Client: The target is Veg protein from Bacillota: MEKIRTLASIKKDIEGHIGERVTLKANGGRRKVLVNNGVLESVYPSIFVVRLDTDTQRTVTYSYSDVLTKTVQLVYIG

The starting antibody Fv, its heavy chain (HC) and light chain (LC) each numbered sequentially, is: VH: QVQLVQSGAEVKKPGASVKVSCKASGYTFTDPSINWVRQAPGQGLEWMGEIEPGSGETYYDEKFQGRVTMTRDTSISTAYMELSRLRSDDTAVYYCARINETGLFTLDYWGQGTTVTVSS VL: DIQMTQSPSFLSASVGDRVTITCRASQSVLSFLAWYQQKPEKAPKRLIFKIIILASGVPSRFSGSGSGTEFTLTISSLQPEDFATYYCQQYYRDPLTFGQGTKLEIK

Backbone model:
Amino acid sequence: MEKIRTLASIKKDIEGHIGERVTLKANGGRRKVLVNNGVLESVYPSIFVVRLDTDTQRTVTYSYSDVLTKTVQLVYIG
Amino acid sequence: QVQLVQSGAEVKKPGASVKVSCKASGYTFTDPSINWVRQAPGQGLEWMGEIEPGSGETYYDEKFQGRVTMTRDTSISTAYMELSRLRSDDTAVYYCARINETGLFTLDYWGQGTTVTVSS
Amino acid sequence: DIQMTQSPSFLSASVGDRVTITCRASQSVLSFLAWYQQKPEKAPKRLIFKIIILASGVPSRFSGSGSGTEFTLTISSLQPEDFATYYCQQYYRDPLTFGQGTKLEIK
Repeated sequence: MEKIRTLASIKKDIEGHIGERVTLKANGGRRKVLVNNGVLESVYPSIFVVRLDTDTQRTVTYSYSDVLTKTVQLVYIG
Repeated sequence: QVQLVQSGAEVKKPGASVKVSCKASGYTFTDPSINWVRQAPGQGLEWMGEIEPGSGETYYDEKFQGRVTMTRDTSISTAYMELSRLRSDDTAVYYCARINETGLFTLDYWGQGTTVTVSS
Repeated sequence: DIQMTQSPSFLSASVGDRVTITCRASQSVLSFLAWYQQKPEKAPKRLIFKIIILASGVPSRFSGSGSGTEFTLTISSLQPEDFATYYCQQYYRDPLTFGQGTKLEIK
């Protein structure tokens, strides 16, 4: 459980879990919510990519600031 | 290949109605929502409303409530927008566009547009 | 309704220039901000969503920044094919609203 959250600490945490399975819950704006399981596939300077379990040809992309603001929440499920 | 193909241009008189179709292909029609956006000549983009093709639920901008009806026929993967009691300021290009969770709920694919001209 | 205001309305620039287009929201839209490009007689094309994420196939010379109520679209080295009108759009709350557009002309 993280006690201090910064963009840098969030990025470092996510980098340490590349290839791991995650559950993500994201506020989509309006009436939209995304809840999916997937694999943390790749990381980049400002964003990361998750490949969805339900359709492995599909990916979703979020920023580290989305994690900081809790617009997206990740739970590693191993 | 996701594609949205709209019906052809329409010329209408004030007081009439128009119904524009939007045929979807290349994806599962019932999962993404279909949104309708119009653009008057030389003007910006104006959102009209949304239909969820699976449930048939609709959400309209207040400006169009009472004049717009959005429907769909899932058997032919087609969405419809009908605008009634047309006025000259309804002259515009009407677009359908889809919203999908993998596109993070933005308008990721657009139809080619349908020009509706309302003149006396 | 959330009003989106763009500046400038018109922009004229040369190939190779860096250009910046600004978008302001009348209230916070969090990160629910997208940019679209529209060429004459064509449907809009999504460029950027979630403020900073490039849509598939969009050249890396395009970038977005900002937060909350103030956002920018930057083209780092303008190309002839970038002649278009650019729209910001919030998707935080209904009704979806767009900026009035910025028409970019290439000298």

All structures and outcomes here are predictions, with no binding measurements behind them.

How does LC D94K, in CDR-L3, fare?

Consultant: It scores below the start. The aspartate forms salt bridges with target R30 and R31, while the lysine variant cannot be placed reliably. A positive charge facing two arginines probably brings repulsion.

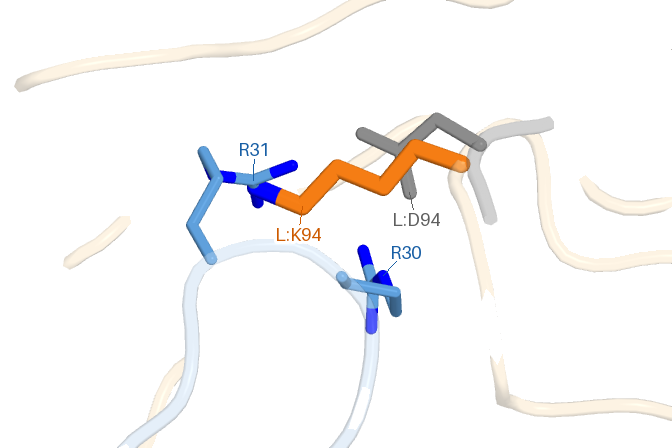
LC D94K beside target R30 and R31, with the old side chain gray, the new one orange and target residues blue. Only one of the repeated predictions is pictured each time, with dashes for its possible hydrogen bonds; only those that persist from model to model count as bonds in the text.

Client: What about HC L104Q, in CDR-H3?

Consultant: This scores above the start and becomes the running best. Leucine makes no steady contact, whereas glutamine hydrogen-bonds to the backbone of target T61 and rests against Y62. HC T102 also gains a hydrogen bond to target R58. The amide plausibly helps anchor the loop.

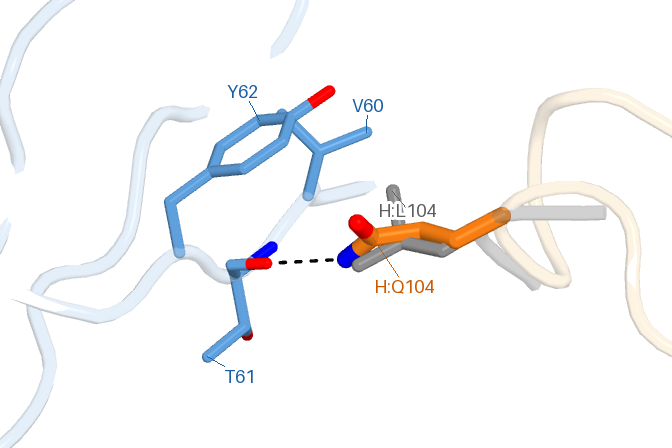
HC L104Q with target V60, T61 and Y62.

Client: And HC Y59F in CDR-H2, together with LC F32I in CDR-L1?

Consultant: The pair scores far below the running best. HC Y59 lies against target R31, and LC F32 covers target N27, G28, G29 and T71; with both replaced, the binding geometry is uncertain. A flat ring may suit that glycine stretch better than branched isoleucine, but neither replacement can be blamed alone.

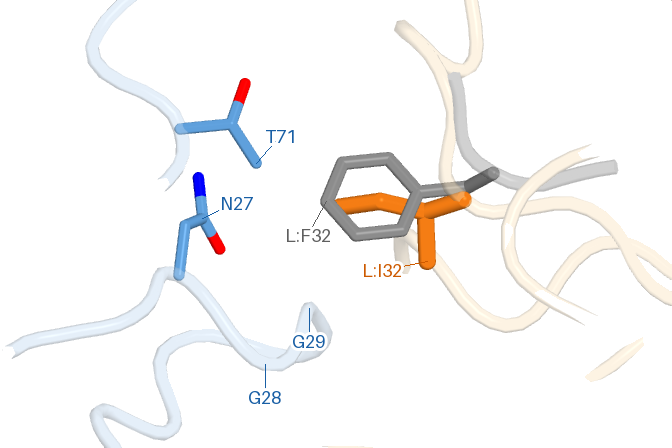
LC F32I with target N27, G28, G29 and T71.

Client: What does LC I52L do in CDR-L2?

Consultant: It scores level with the running best and is not kept. Isoleucine sits against target S63, while leucine only grazes target I47. HC E101 gains a hydrogen bond to target N36, with no evident net benefit.

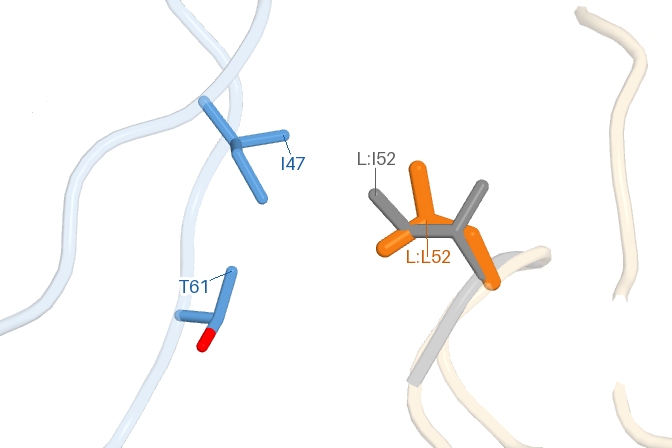
LC I52L with target I47 and T61.

Client: How about HC T102Q, in CDR-H3?

Consultant: The result is about even, so threonine stays. Glutamine still leans on target R58 but loses the hydrogen bond to it, suggesting that this bond contributes little.

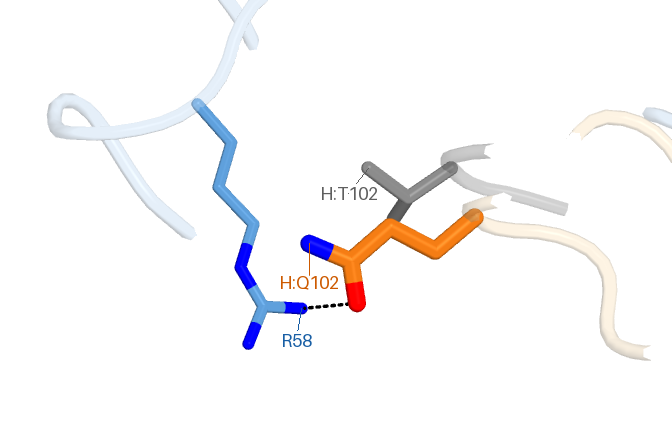
HC T102Q with target R58.

Client: And LC Y91Q, in CDR-L3?

Consultant: It roughly ties with the running best, which stands. Tyrosine only brushes target G28, G29 and R30, and glutamine brushes the latter two, so there seems little contact to lose.

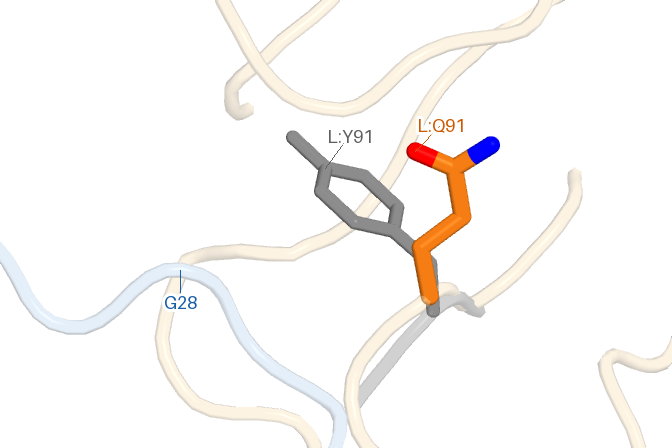
LC Y91Q with target G28.

Client: What happens with LC R93N, in the same loop?

Consultant: That variant scores below the running best. Both residues merely skim target R30, so the local contacts don't explain it. Elsewhere, HC E50 and HC Y59 lose hold of target R31, and HC T102 loses its hydrogen bond to target R58, which suggests an indirect effect.

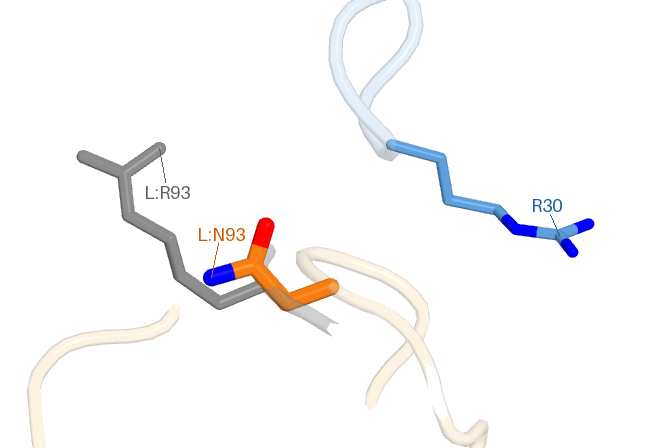
LC R93N with target R30.

Client: Where does LC S31V, in CDR-L1, land?

Consultant: Below the running best. Serine hydrogen-bonds to target D66, while the valine variant has no dependable predicted arrangement. Valine lacks the hydroxyl needed for that bond, which may account for the drop.

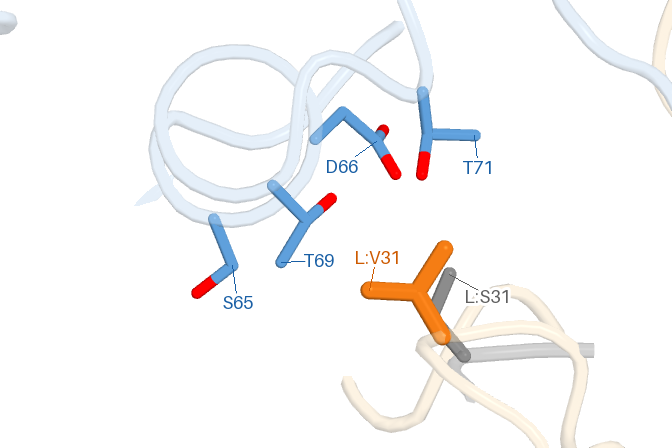
LC S31V with target S65, D66, T69 and T71.

Client: And LC S31Q?

Consultant: It also scores below the running best, so serine stays. The bond to target D66 again gives way to an uncertain placement. Since glutamine can donate hydrogen bonds, the two variants together suggest that small size matters here and polarity alone is insufficient.

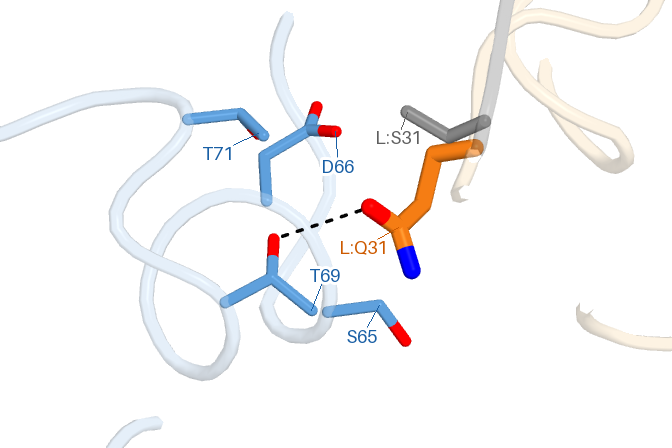
LC S31Q with target S65, D66, T69 and T71.

Client: What about HC T102R, back in CDR-H3?

Consultant: It scores on a par with the running best and is set aside. Arginine keeps contact with target R58 but trades the hydrogen bond for a close pairing of positive charges. LC I52 and LC I53 also lose their packing against target S63 and Y62, respectively. The contacts don't explain why this costs so little.

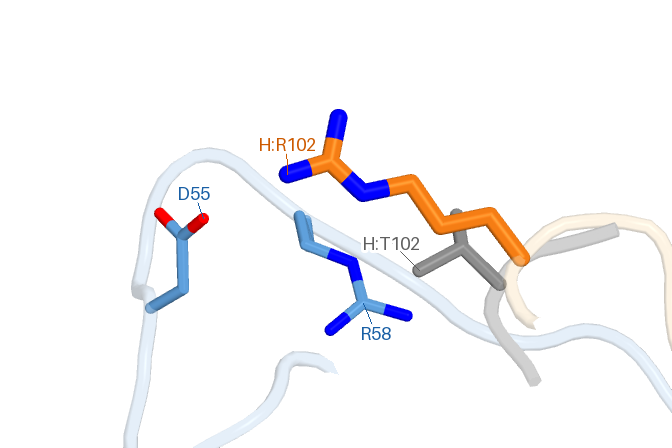
HC T102R with target D55 and R58.

Client: How does LC I52F, in CDR-L2, compare?

Consultant: It scores above the running best and is carried forward. Phenylalanine keeps the contact with target S63 and adds target I47. The broader ring probably fills space that isoleucine and leucine cannot. That apparently outweighs losing the hydrogen bonds from HC T102 and HC Q104, along with the contact between LC I53 and target Y62.

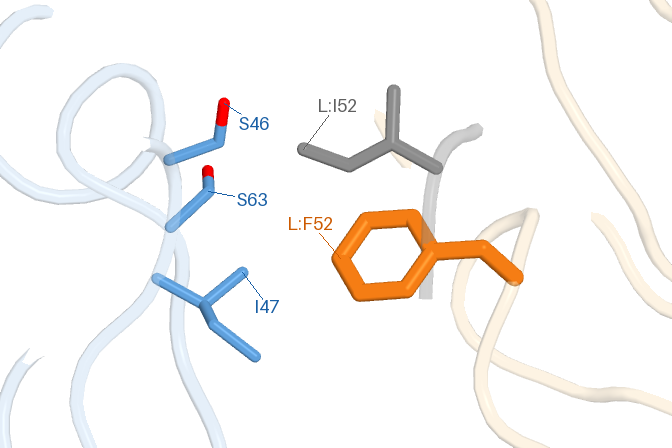
LC I52F with target S46, I47 and S63.

Client: And HC I99V with HC N100A, both in CDR-H3?

Consultant: Together they score above the running best, and both are kept. Isoleucine presses on target K32, whereas valine only lightly meets target R30 and K32. Neither residue at HC position 100 makes steady contact. New hydrogen bonds join HC N35 to target R30 and HC E101 to target N36. Smaller side chains may let the loop settle differently, though the credit cannot be divided.

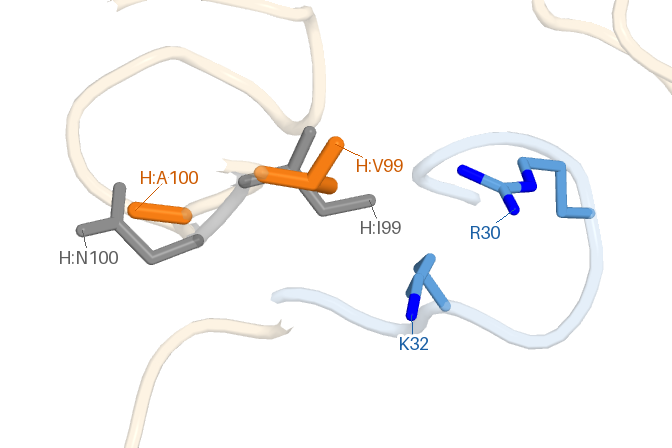
HC I99V and HC N100A with target R30 and K32.

Client: What of HC Q104T in CDR-H3, combined with LC I53Q in CDR-L2?

Consultant: This combination scores far below the running best. HC Q104 by now only grazes target G28, V60, T61 and Y62, and threonine holds no steady contact. LC I53Q exchanges packing against target T61 for a hydrogen bond to its backbone. HC E101 also lets go of target L34 and N36. Lost packing may outweigh the new bond, but either replacement could be responsible.

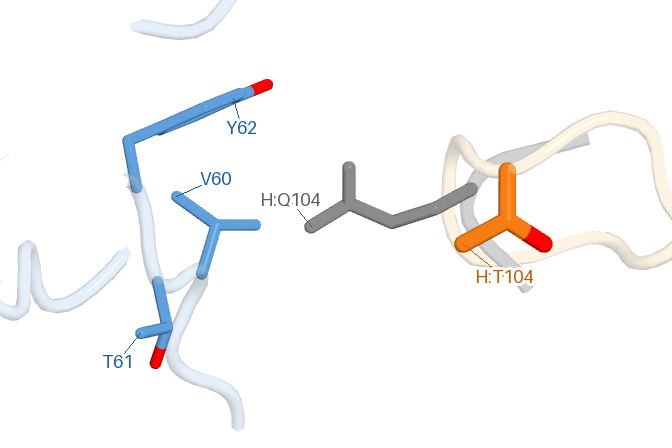
HC Q104T with target V60, T61 and Y62.

Client: How does HC E101D, in CDR-H3, do?

Consultant: It scores far below the running best, despite keeping the charge. Glutamate touches target L34 and hydrogen-bonds to N36; the shorter aspartate instead lies against target R58, bonding through its own backbone. HC F105 and LC F52 gain contacts, but HC E50 and HC Y59 lose target R31, and LC I53 loses target T61. The shortening seems to shift the wider interface unfavorably.

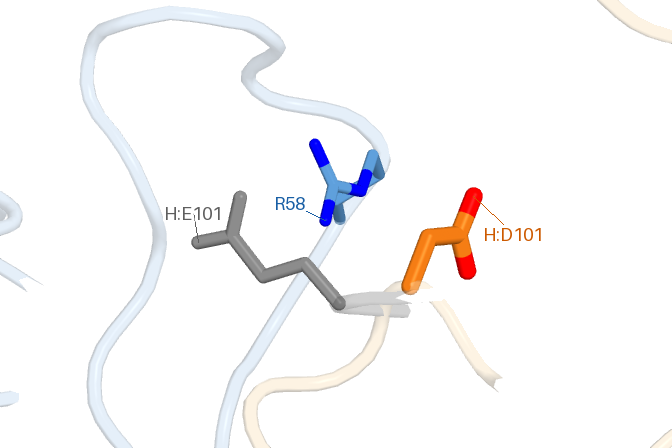
HC E101D with target R58.

Client: And HC P32D, in CDR-H1?

Consultant: This one scores above the running best and takes its place. Proline has no steady contact, while aspartate forms a salt bridge with target R58. HC E52 gains another with target R31, and HC E101 moves from target L34 and N36 to K32. The added charge pairing likely outweighs HC R98 coming near the similarly positive target R58.

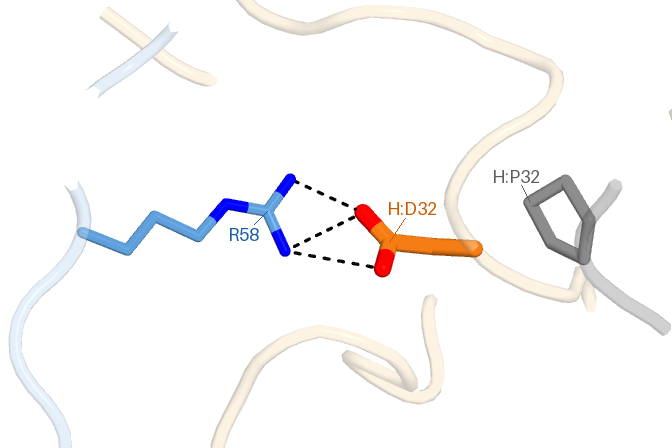
HC P32D with target R58.

Client: What does HC F105E do in CDR-H3?

Consultant: The variant scores far below the running best. Phenylalanine spreads across target G28, K32, V33 and L34, while glutamate retains only G28 and L34. HC V99 loses target K32, and HC T102 loses its hydrogen bond to target R58 while gaining contact with target L52. This largely nonpolar patch probably suits a ring better than a carboxylate, which is costly to bury.

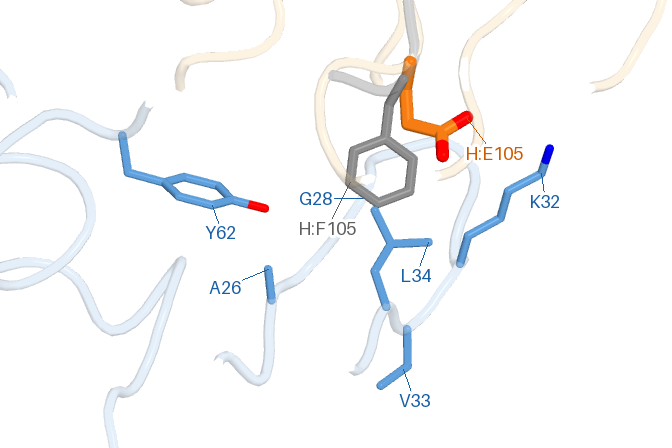
HC F105E with target A26, G28, K32, V33, L34 and Y62.

Client: Which design is best overall?

Consultant: The one carrying HC P32D, HC I99V, HC N100A, HC L104Q and LC I52F. It scores far above the start, and its interface is confidently predicted. Its sequence is: VH: QVQLVQSGAEVKKPGASVKVSCKASGYTFTDDSINWVRQAPGQGLEWMGEIEPGSGETYYDEKFQGRVTMTRDTSISTAYMELSRLRSDDTAVYYCARVAETGQFTLDYWGQGTTVTVSS VL: DIQMTQSPSFLSASVGDRVTITCRASQSVLSFLAWYQQKPEKAPKRLIFKIFILASGVPSRFSGSGSGTEFTLTISSLQPEDFATYYCQQYYRDPLTFGQGTKLEIK

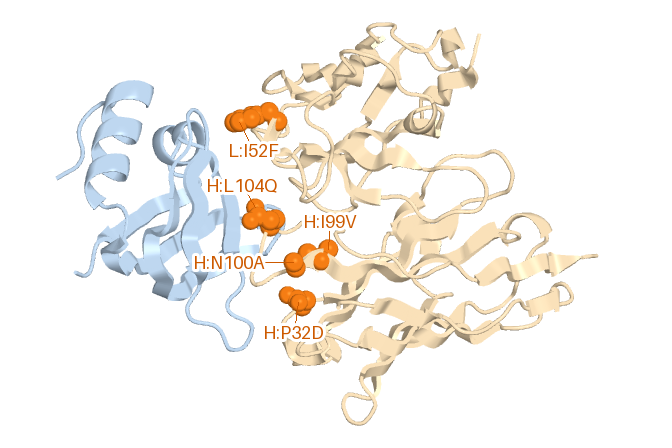
The whole final complex, with the target pale blue, the binder pale orange and side chains differing from the start as orange spheres.

Client: So what does this target want from a binder?

Consultant: The predictions favor acidic side chains facing its basic residues: HC E50, HC E52 and LC D94 around the target's R30, R31 and K32 cluster, and HC D32 at target R58. They favor aromatic rings at HC 105, over target G28 and K32 to L34, and at LC 52, against target S46, I47 and S63. Polar residues need a suitable reach, with small serine at LC 31, glutamate at HC 101 and glutamine at HC 104.

Paired replacements give less direct support for keeping HC Y59, LC F32 and LC I53, and for smaller residues at HC 99 and 100. HC 102 and LC 91 tolerate the alternatives tried.

For predicted binding, avoid a positive charge at LC 94, a carboxylate at HC 105, extra bulk at LC 31 and a shorter acid at HC 101. Be wary, too, of replacing LC R93, which seems to matter despite its slight contact.